# Substitutions in a minibinder against an Hpt domain

A histidine sits on the helical face of this target, the kind of residue that Hpt domains use to relay a phosphoryl group. The target is an Hpt domain-containing protein from a Chloroflexota bacterium, possibly just one domain of it, and the binder is a 93-residue miniprotein. Nothing here is measured: all structures and effects on binding are a model's predictions.

Target: MSDRQPAVDLTALDRLLDMTGGDVEFLDELVETYLADGPVQLGAMREAALNGSAGGLIRPSHSLKSNSANLGAAHLADLCRVLEATARDGVVDGAIERVAAAEAEFEEVRAALLAVRANR

Starting binder: DFFEFMRDFMKNNDFPEEFIEALEDFERKFLAAKRRGDFEGMKELAEEFLEEFDEFIESNNDDEDASSYTFLRRIFVRIFKNTLKEEEKKLNQ

The two are predicted to dock like this:
Amino acid sequence: MSDRQPAVDLTALDRLLDMTGGDVEFLDELVETYLADGPVQLGAMREAALNGSAGGLIRPSHSLKSNSANLGAAHLADLCRVLEATARDGVVDGAIERVAAAEAEFEEVRAALLAVRANR
Amino acid sequence: DFFEFMRDFMKNNDFPEEFIEALEDFERKFLAAKRRGDFEGMKELAEEFLEEFDEFIESNNDDEDASSYTFLRRIFVRIFKNTLKEEEKKLNQ
């Protein structure tokens, strides 16, 4: 029995589709923007973690948290929430490992979102 | 349920309480217009709220949450268009 959360809550995506009248093209645009932006935010997070910069982790972690939550990627959002919260406390211990976990989870999110598009 | 989505989004993305209150005021007026069957009033209220949304975004363009504000505005426009289309169909049946 797996205790891992799904990378993306497909119900959340279906809800967005329903509210927009089934606008698949709009949803695809949101997904494409997210997938293009994620590596930029993760790169900024990695740089800040490597430099020991708690302040540098705050904005990219907050942004990726929000964007992930908006598309139903709750686990990645939670990883980013922890990164943001610890960074606001001025703590960088464990940040490199936490960023690596977020990077790995983002790849799971990417795969899930691309699978949704491929199955349409 | 559209207003519930908007409220949850705003809270999860740290929108200022003053703007969340603006949404709640819009909700009350919009739903009252809907109960009256006042389709033109519904359109006018939504357009006025969108203008307020645009002013909020412009005034807060350097906020760490600015991208979330723009994201929600895009979603609002799409949901609003769909909602009004459905209400117009009910009035024409």
């Amino acid at each position: 029995m797996s205790d891992r959360q799904p990378a993306v809550d497909l119900t959340a995506l279906d809800r967005l589709l329903d509210m927009t009248g089934g606008d698949v093209e709009f949803l695809d645009e949101l997904v494409e923007t997210y997938l293009a932006d994620g590596p930029v935010q993760l790169g900024a997070m990695r740089e800040a973690a490597l430099n020991g910069s708690a302040g540098g982790l705050i904005r990219p972690s907050h942004s990726l948290k929000s964007n992930s939550a908006n598309l139903g990627a709750a686990h990645l959002a939670d990883l980013c929430r922890v990164l943001e919260a610890t960074a606001r406390d001025g703590v960088v211990d464990g940040a490199i490992e936490r960023v690596a976990a977020a990077e790995a989870e983002f790849e799971e999110v990417r795969a899930a979102l691309l699978a949704v598009r491929a199955n349409r | 349920d559209f207003f519930e989505f908007m409220r949850d989004f705003m809270k999860n993305n740290d929108f200022p309480e003053e703007f969340i209150e603006a949404l709640e005021d819009f909700e009350r007026k919009f739903l009252a217009a809907k109960r009256r069957g006042d389709f033109e009033g519904m359109k006018e209220l939504a357009e006025e709220f969108l203008e307020e949304f645009d002013e909020f975004i412009e005034s807060n363009n350097d906020d760490e949450d600015a991208s979330s504000y723009t994201f929600l505005r895009r979603i609002f426009v799409r949901i609003f268009k769909n909602t009004l289309k459905e209400e117009e169909k009910k009035l024409n049946q």

The binder's first and fourth helices face the site around that histidine, the target's His62. Each candidate makes substitutions in the template, the best design so far, and is compared with it.

## Tyrosine in place of both Asp65 and Arg74

The binder's Asp65 hydrogen-bonds to the target's His62, while Arg74 lies against the target's Phe26 and forms a salt bridge with its Glu29. The candidate ranks worse. Tyr65 reaches the target's His62 and Arg88, and Tyr74 its Phe26, Leu30 and Glu29. A neutral hydrogen bond to Glu29 may be a poor exchange for a charge pair.

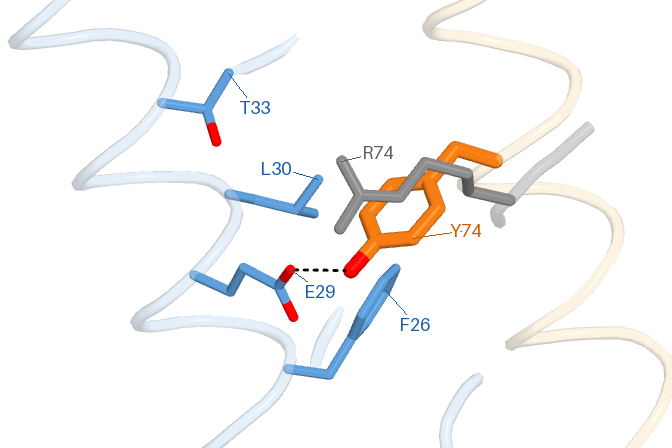
Tyrosine in place of Arg74 near the target's Phe26, Glu29 and Leu30, with the old side chain gray, the new one orange and target residues blue. Each close-up shows one of several predicted models, with close polar atoms joined by dashes; the text counts only contacts that most of the models share.

## Arginine in place of Phe5, isoleucine in place of Arg78

Phe5 rests on the target's Leu16 and Met19. Arg78 covers the target's Thr20 and Phe26 and pairs with its Asp23. The modelled interaction gets much weaker, and the binder has no reliable placement. Putting a charge on a greasy patch could be responsible, as could losing Arg78's polar tip.

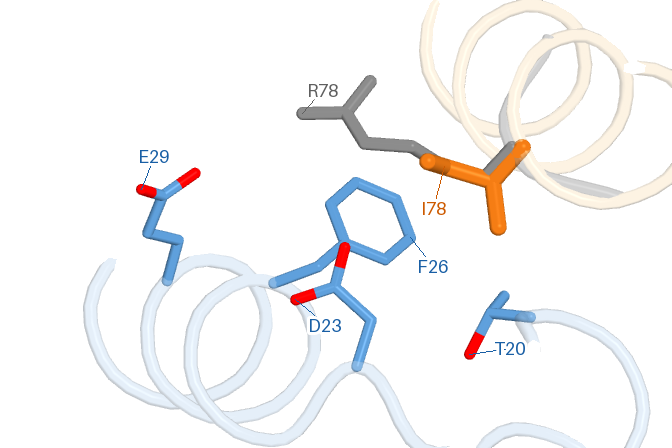
Isoleucine in place of Arg78, laid onto the earlier design's pose, with the target's Thr20, Asp23 and Phe26.

## Leucine in place of Ser68, isoleucine in place of Arg78

Ser68 only grazes the target's Ser66 and Asn70, while Arg78 bridges to the target's Asp23. This candidate scores far below the template, again with an uncertain pose. Ile78 is common to both setbacks, but its partner substitutions may also do harm.

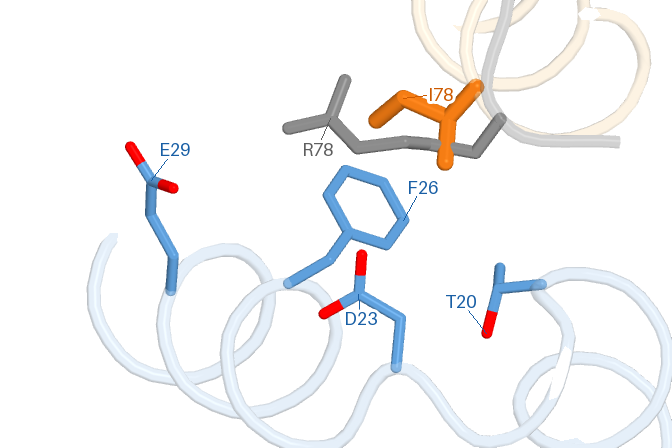
Isoleucine in place of Arg78 near the target's Thr20, Asp23 and Phe26.

## Threonine in place of Asp65, leucine in place of Phe80

Asp65 hydrogen-bonds to the target's His62, and Phe80 has no lasting contact with the target. The pair is predicted to strengthen binding, and the candidate becomes the template. Neither new residue touches the target steadily, although the binder's Phe5 now reaches the target's Arg15. The contacts do not clearly explain the gain.

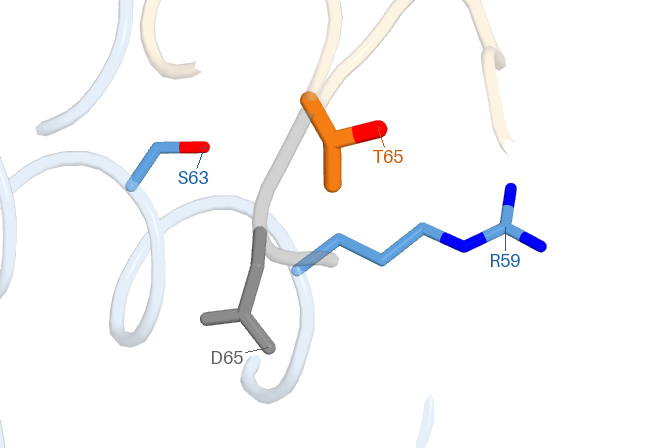
Threonine in place of Asp65, with the old binder laid onto the new pose, near the target's Arg59 and Ser63.

## Histidine in place of Arg74, valine in place of Ile79

In the new template, Arg74 engages the target's Phe26, Glu29 and Thr33, and Ile79 leans on its Met19. The candidate ranks far worse and cannot be positioned with confidence. Both replacements are shorter and may fall short of their partners.

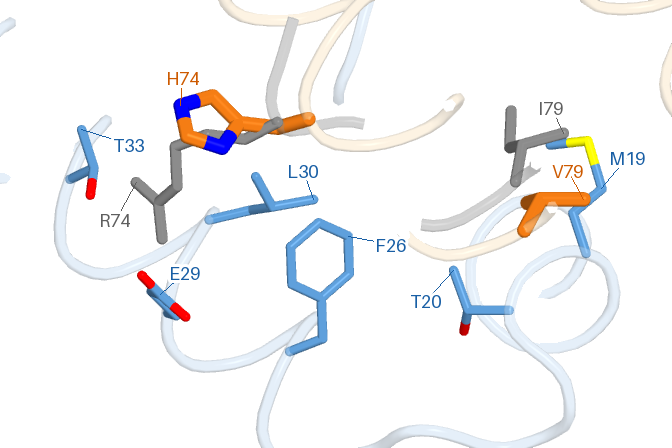
Histidine in place of Arg74 and valine in place of Ile79, with the target's Met19, Phe26, Glu29 and Thr33.

## Leucine in place of Glu64, glutamate in place of Arg74

Glu64 lies along the target's Arg59, and Arg74 pairs with the target's Glu29. These substitutions are predicted to weaken binding. Leu64 touches the target's Ile58 and Arg59, while Glu74 keeps only its Phe26. Both probably spoil a charge match, removing an acid near an arginine and adding one near a glutamate.

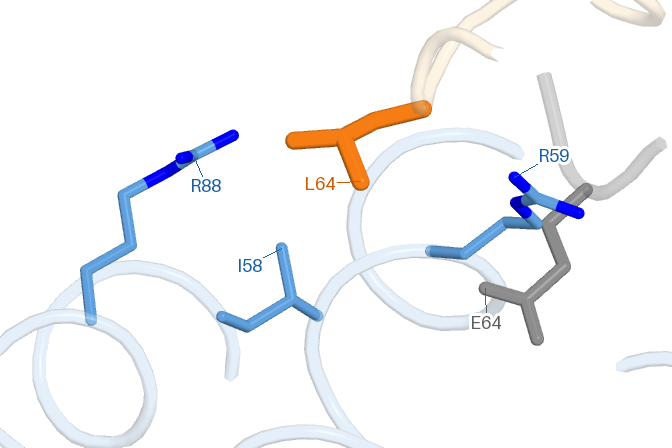
Leucine in place of Glu64, with the old binder laid onto the new pose, near the target's Ile58 and Arg59.

## Valine in place of Ile75, phenylalanine in place of Ile79

Ile75 sits against the target's Leu16 and Leu30, and Ile79 against its Met19. The result is expected to be a weaker binder. The pose shifts: Val75 meets the target's Phe26 instead, Phe79 hardly reaches Met19, and the binder's Asp14 loses a salt bridge to the target's Lys65. Shape seems to matter here as well as hydrophobicity.

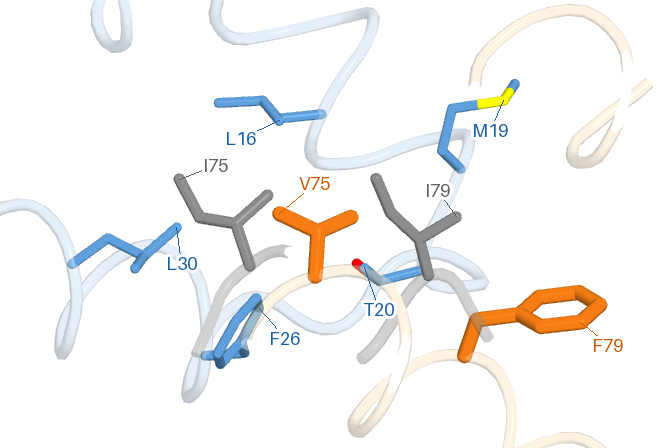
Valine in place of Ile75 and phenylalanine in place of Ile79, with the target's Leu16, Met19, Phe26 and Leu30.

## Glutamine in place of Glu64, leucine in place of Ile79

Glu64 contacts the target's Arg59, and Ile79 its Met19. The candidate scores below the template. Both contacts survive and Leu79 adds the target's Thr20, but the binder's Phe71 and Asn82 slip off the target's Leu71 and Gly21, respectively. The lost charge or the altered branching could account for the decline.

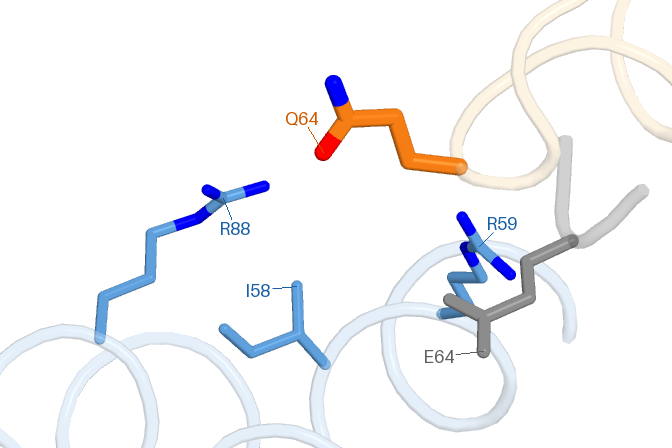
Glutamine in place of Glu64, with the old binder laid onto the new pose, near the target's Ile58 and Arg59.

## Valine in place of Phe5, glutamate in place of Arg78

Phe5 spans the target's Arg15, Leu16 and Met19, and Arg78 pairs with its Asp23. The ranking is essentially unchanged, and the template stays. Val5 retains only Met19. Glu78 still covers the target's Thr20 and Phe26, despite the like charge of Asp23 nearby, so that salt bridge appears dispensable.

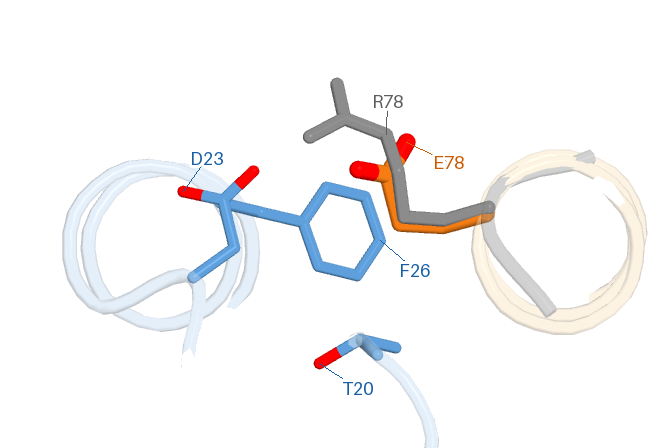
Glutamate in place of Arg78, with the target's Thr20, Asp23 and Phe26.

## Serine in place of Asn13, tyrosine in place of Ile75

Asn13 hydrogen-bonds to the target's Ser66, and Ile75 nestles against its Leu16 and Leu30. The modelled interaction weakens sharply, leaving no trustworthy pose. Tyrosine may be too bulky for the space by those leucines, and serine may be too short to keep the hydrogen bond.

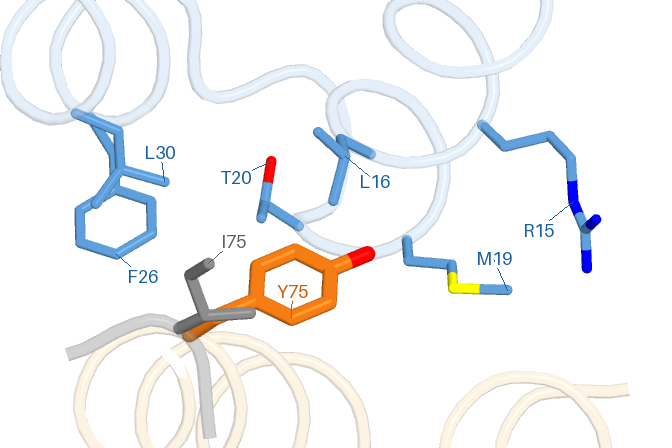
Tyrosine in place of Ile75, with the target's Leu16, Met19, Phe26 and Leu30.

## Glutamate in place of Asp8, methionine in place of Phe71

Asp8 makes no consistent contact, while Phe71 touches the target's Leu30, Asn67 and Leu71. The candidate ranks far better and takes over as the template. Glu8 forms a salt bridge with the target's Arg15, and Met71 settles among its Tyr34, Asn67, Asn70 and Leu71. The binder also gains a Glu64 salt bridge to the target's Arg59 and a Tyr69 hydrogen bond to its His62. Glutamate's extra reach and methionine's flexibility may both help, but their shares cannot be separated.

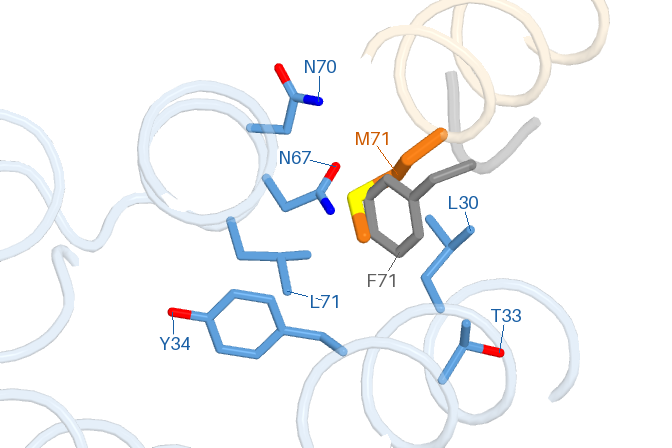
Methionine in place of Phe71, with the target's Leu30, Tyr34, Asn67, Asn70 and Leu71.

## Leucine in place of Glu64, glutamate in place of Ser68

Glu64 now pairs with the target's Arg59, and Ser68 touches its Ser63. This combination is predicted to weaken binding. Glu68 hydrogen-bonds to the target's His62 and Ser66, but Leu64 holds Arg59 only through a backbone hydrogen bond. The binder's Tyr69 loses its bond to His62, and Met71 leaves the target's Asn70 and Leu71. The new polar contacts apparently fail to repay these losses.

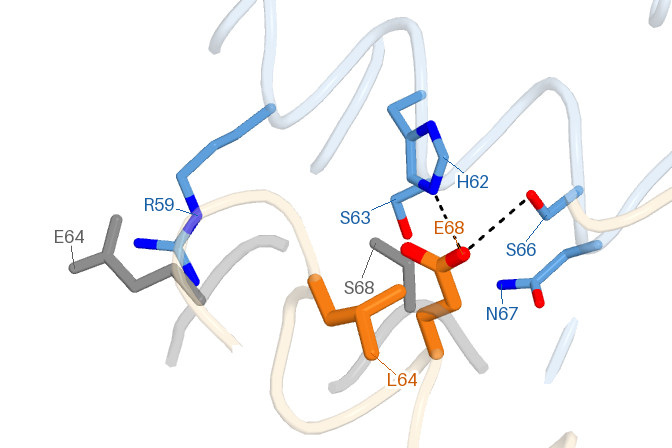
Glutamate in place of Ser68 and leucine in place of Glu64, with the target's Arg59, His62, Ser63 and Ser66.

## Histidine in place of both Asp1 and Arg78

Asp1 brushes the target's Met19, and Arg78 contacts its Thr20, Phe26 and Asp23. The candidate scores about level with the template and is not adopted. His1 remains peripheral, while His78 keeps the packing and hydrogen-bonds to Asp23. Position 78 seems to accept varied polar side chains.

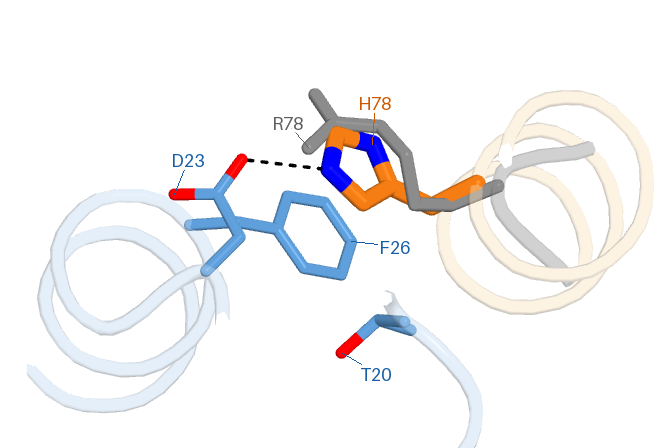
Histidine in place of Arg78, with the target's Thr20, Asp23 and Phe26.

## Histidine in place of Asn12, aspartate in place of Glu64

Asn12 skims the target's Ala69, and Glu64 bridges to its Arg59. Predicted binding stays about the same, so the template is kept. His12 is equally marginal, and Asp64 touches Arg59 without the salt bridge. Given the poorer candidates carrying leucine or glutamine there, a nearby negative charge may matter more than exact pairing.

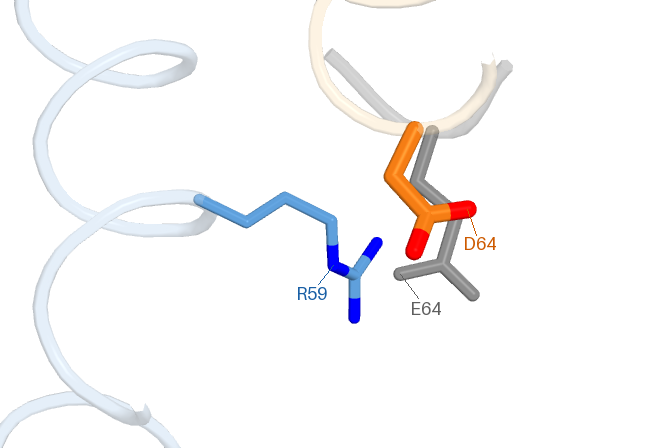
Aspartate in place of Glu64 beside the target's Arg59.

## Leucine in place of Tyr69, glutamine in place of Met71

Tyr69 rests on and hydrogen-bonds to the target's His62, while Met71 fills the space by its Tyr34 and Leu71. A much weaker binder is expected. Leu69 loses steady contact, and Gln71 just grazes the target's Leu30. Leucine cannot form tyrosine's side-chain hydrogen bond, and a polar amide probably suits the partly hydrophobic recess poorly.

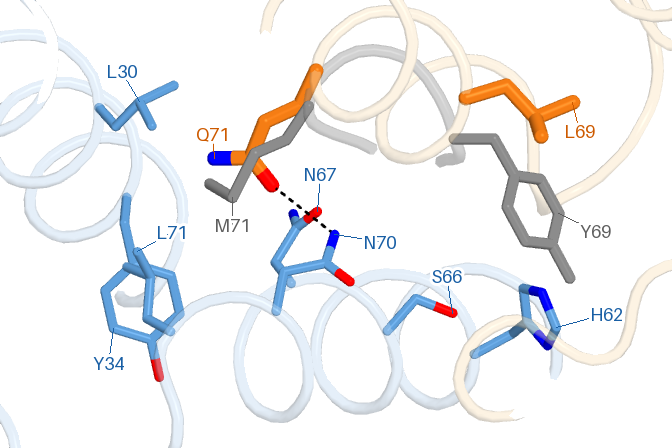
Glutamine in place of Met71 and leucine in place of Tyr69, with the target's Leu30, Tyr34, His62 and Leu71.

## Leucine in place of Ser68, aspartate in place of Arg74

Ser68 sits against the target's Ser63, and Arg74 pairs with its Glu29. The candidate ranks far worse. Leu68 meets the target's Ser66 instead, Asp74 keeps only its Phe26, and the binder's Tyr69 loses its hydrogen bond to the target's His62. Crowding at position 68 and repulsion from Glu29 are both plausible causes.

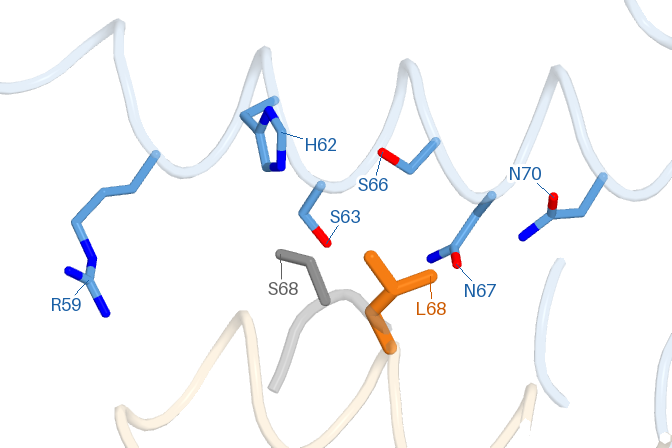
Leucine in place of Ser68, with the target's His62, Ser63 and Ser66.

## What this target wants from a binder

The best design carries glutamate in place of Asp8, threonine in place of Asp65, methionine in place of Phe71 and leucine in place of Phe80. It ranks far above the starting binder, with a confidently predicted interface.

Final binder: DFFEFMREFMKNNDFPEEFIEALEDFERKFLAAKRRGDFEGMKELAEEFLEEFDEFIESNNDDETASSYTMLRRIFVRILKNTLKEEEKKLNQ

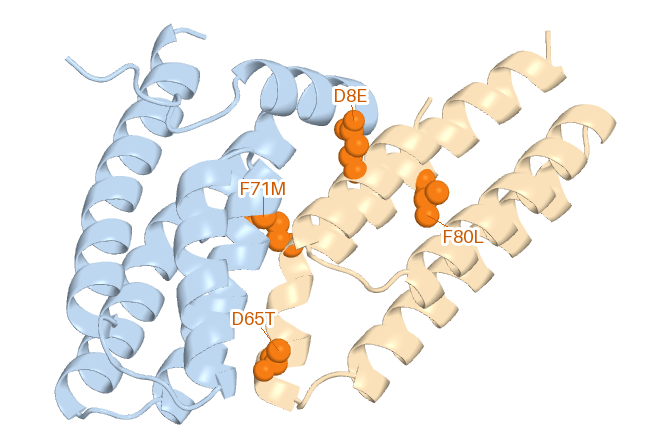
The final complex, with the target pale blue, the binder pale orange and side chains that differ from the start as orange spheres.

Because substitutions come in pairs, preferences at single positions are inferences. The predictions favor a well-fitted hydrophobic center: methionine at binder position 71 by the target's Tyr34 and Leu71, isoleucine at 75 by its Leu16 and Leu30, and isoleucine at 79 and a nonpolar residue at 5 by its Met19.

Around this center, they favor glutamate at binder position 8 for the target's Arg15, an acid at 64 for its Arg59, and arginine at 74 for its Glu29. The binder's Tyr69 and Asn13 supply hydrogen bonds to the target's His62 and Ser66, respectively, and a small serine suits position 68. Position 78 tolerates arginine, histidine or glutamate.

The modelled results argue against replacing the binder's Arg74, enlarging Ser68, neutralizing Glu64 or reshaping Ile75 and Ile79. They also disfavor arginine at binder position 5, glutamine at 71 and isoleucine at 78.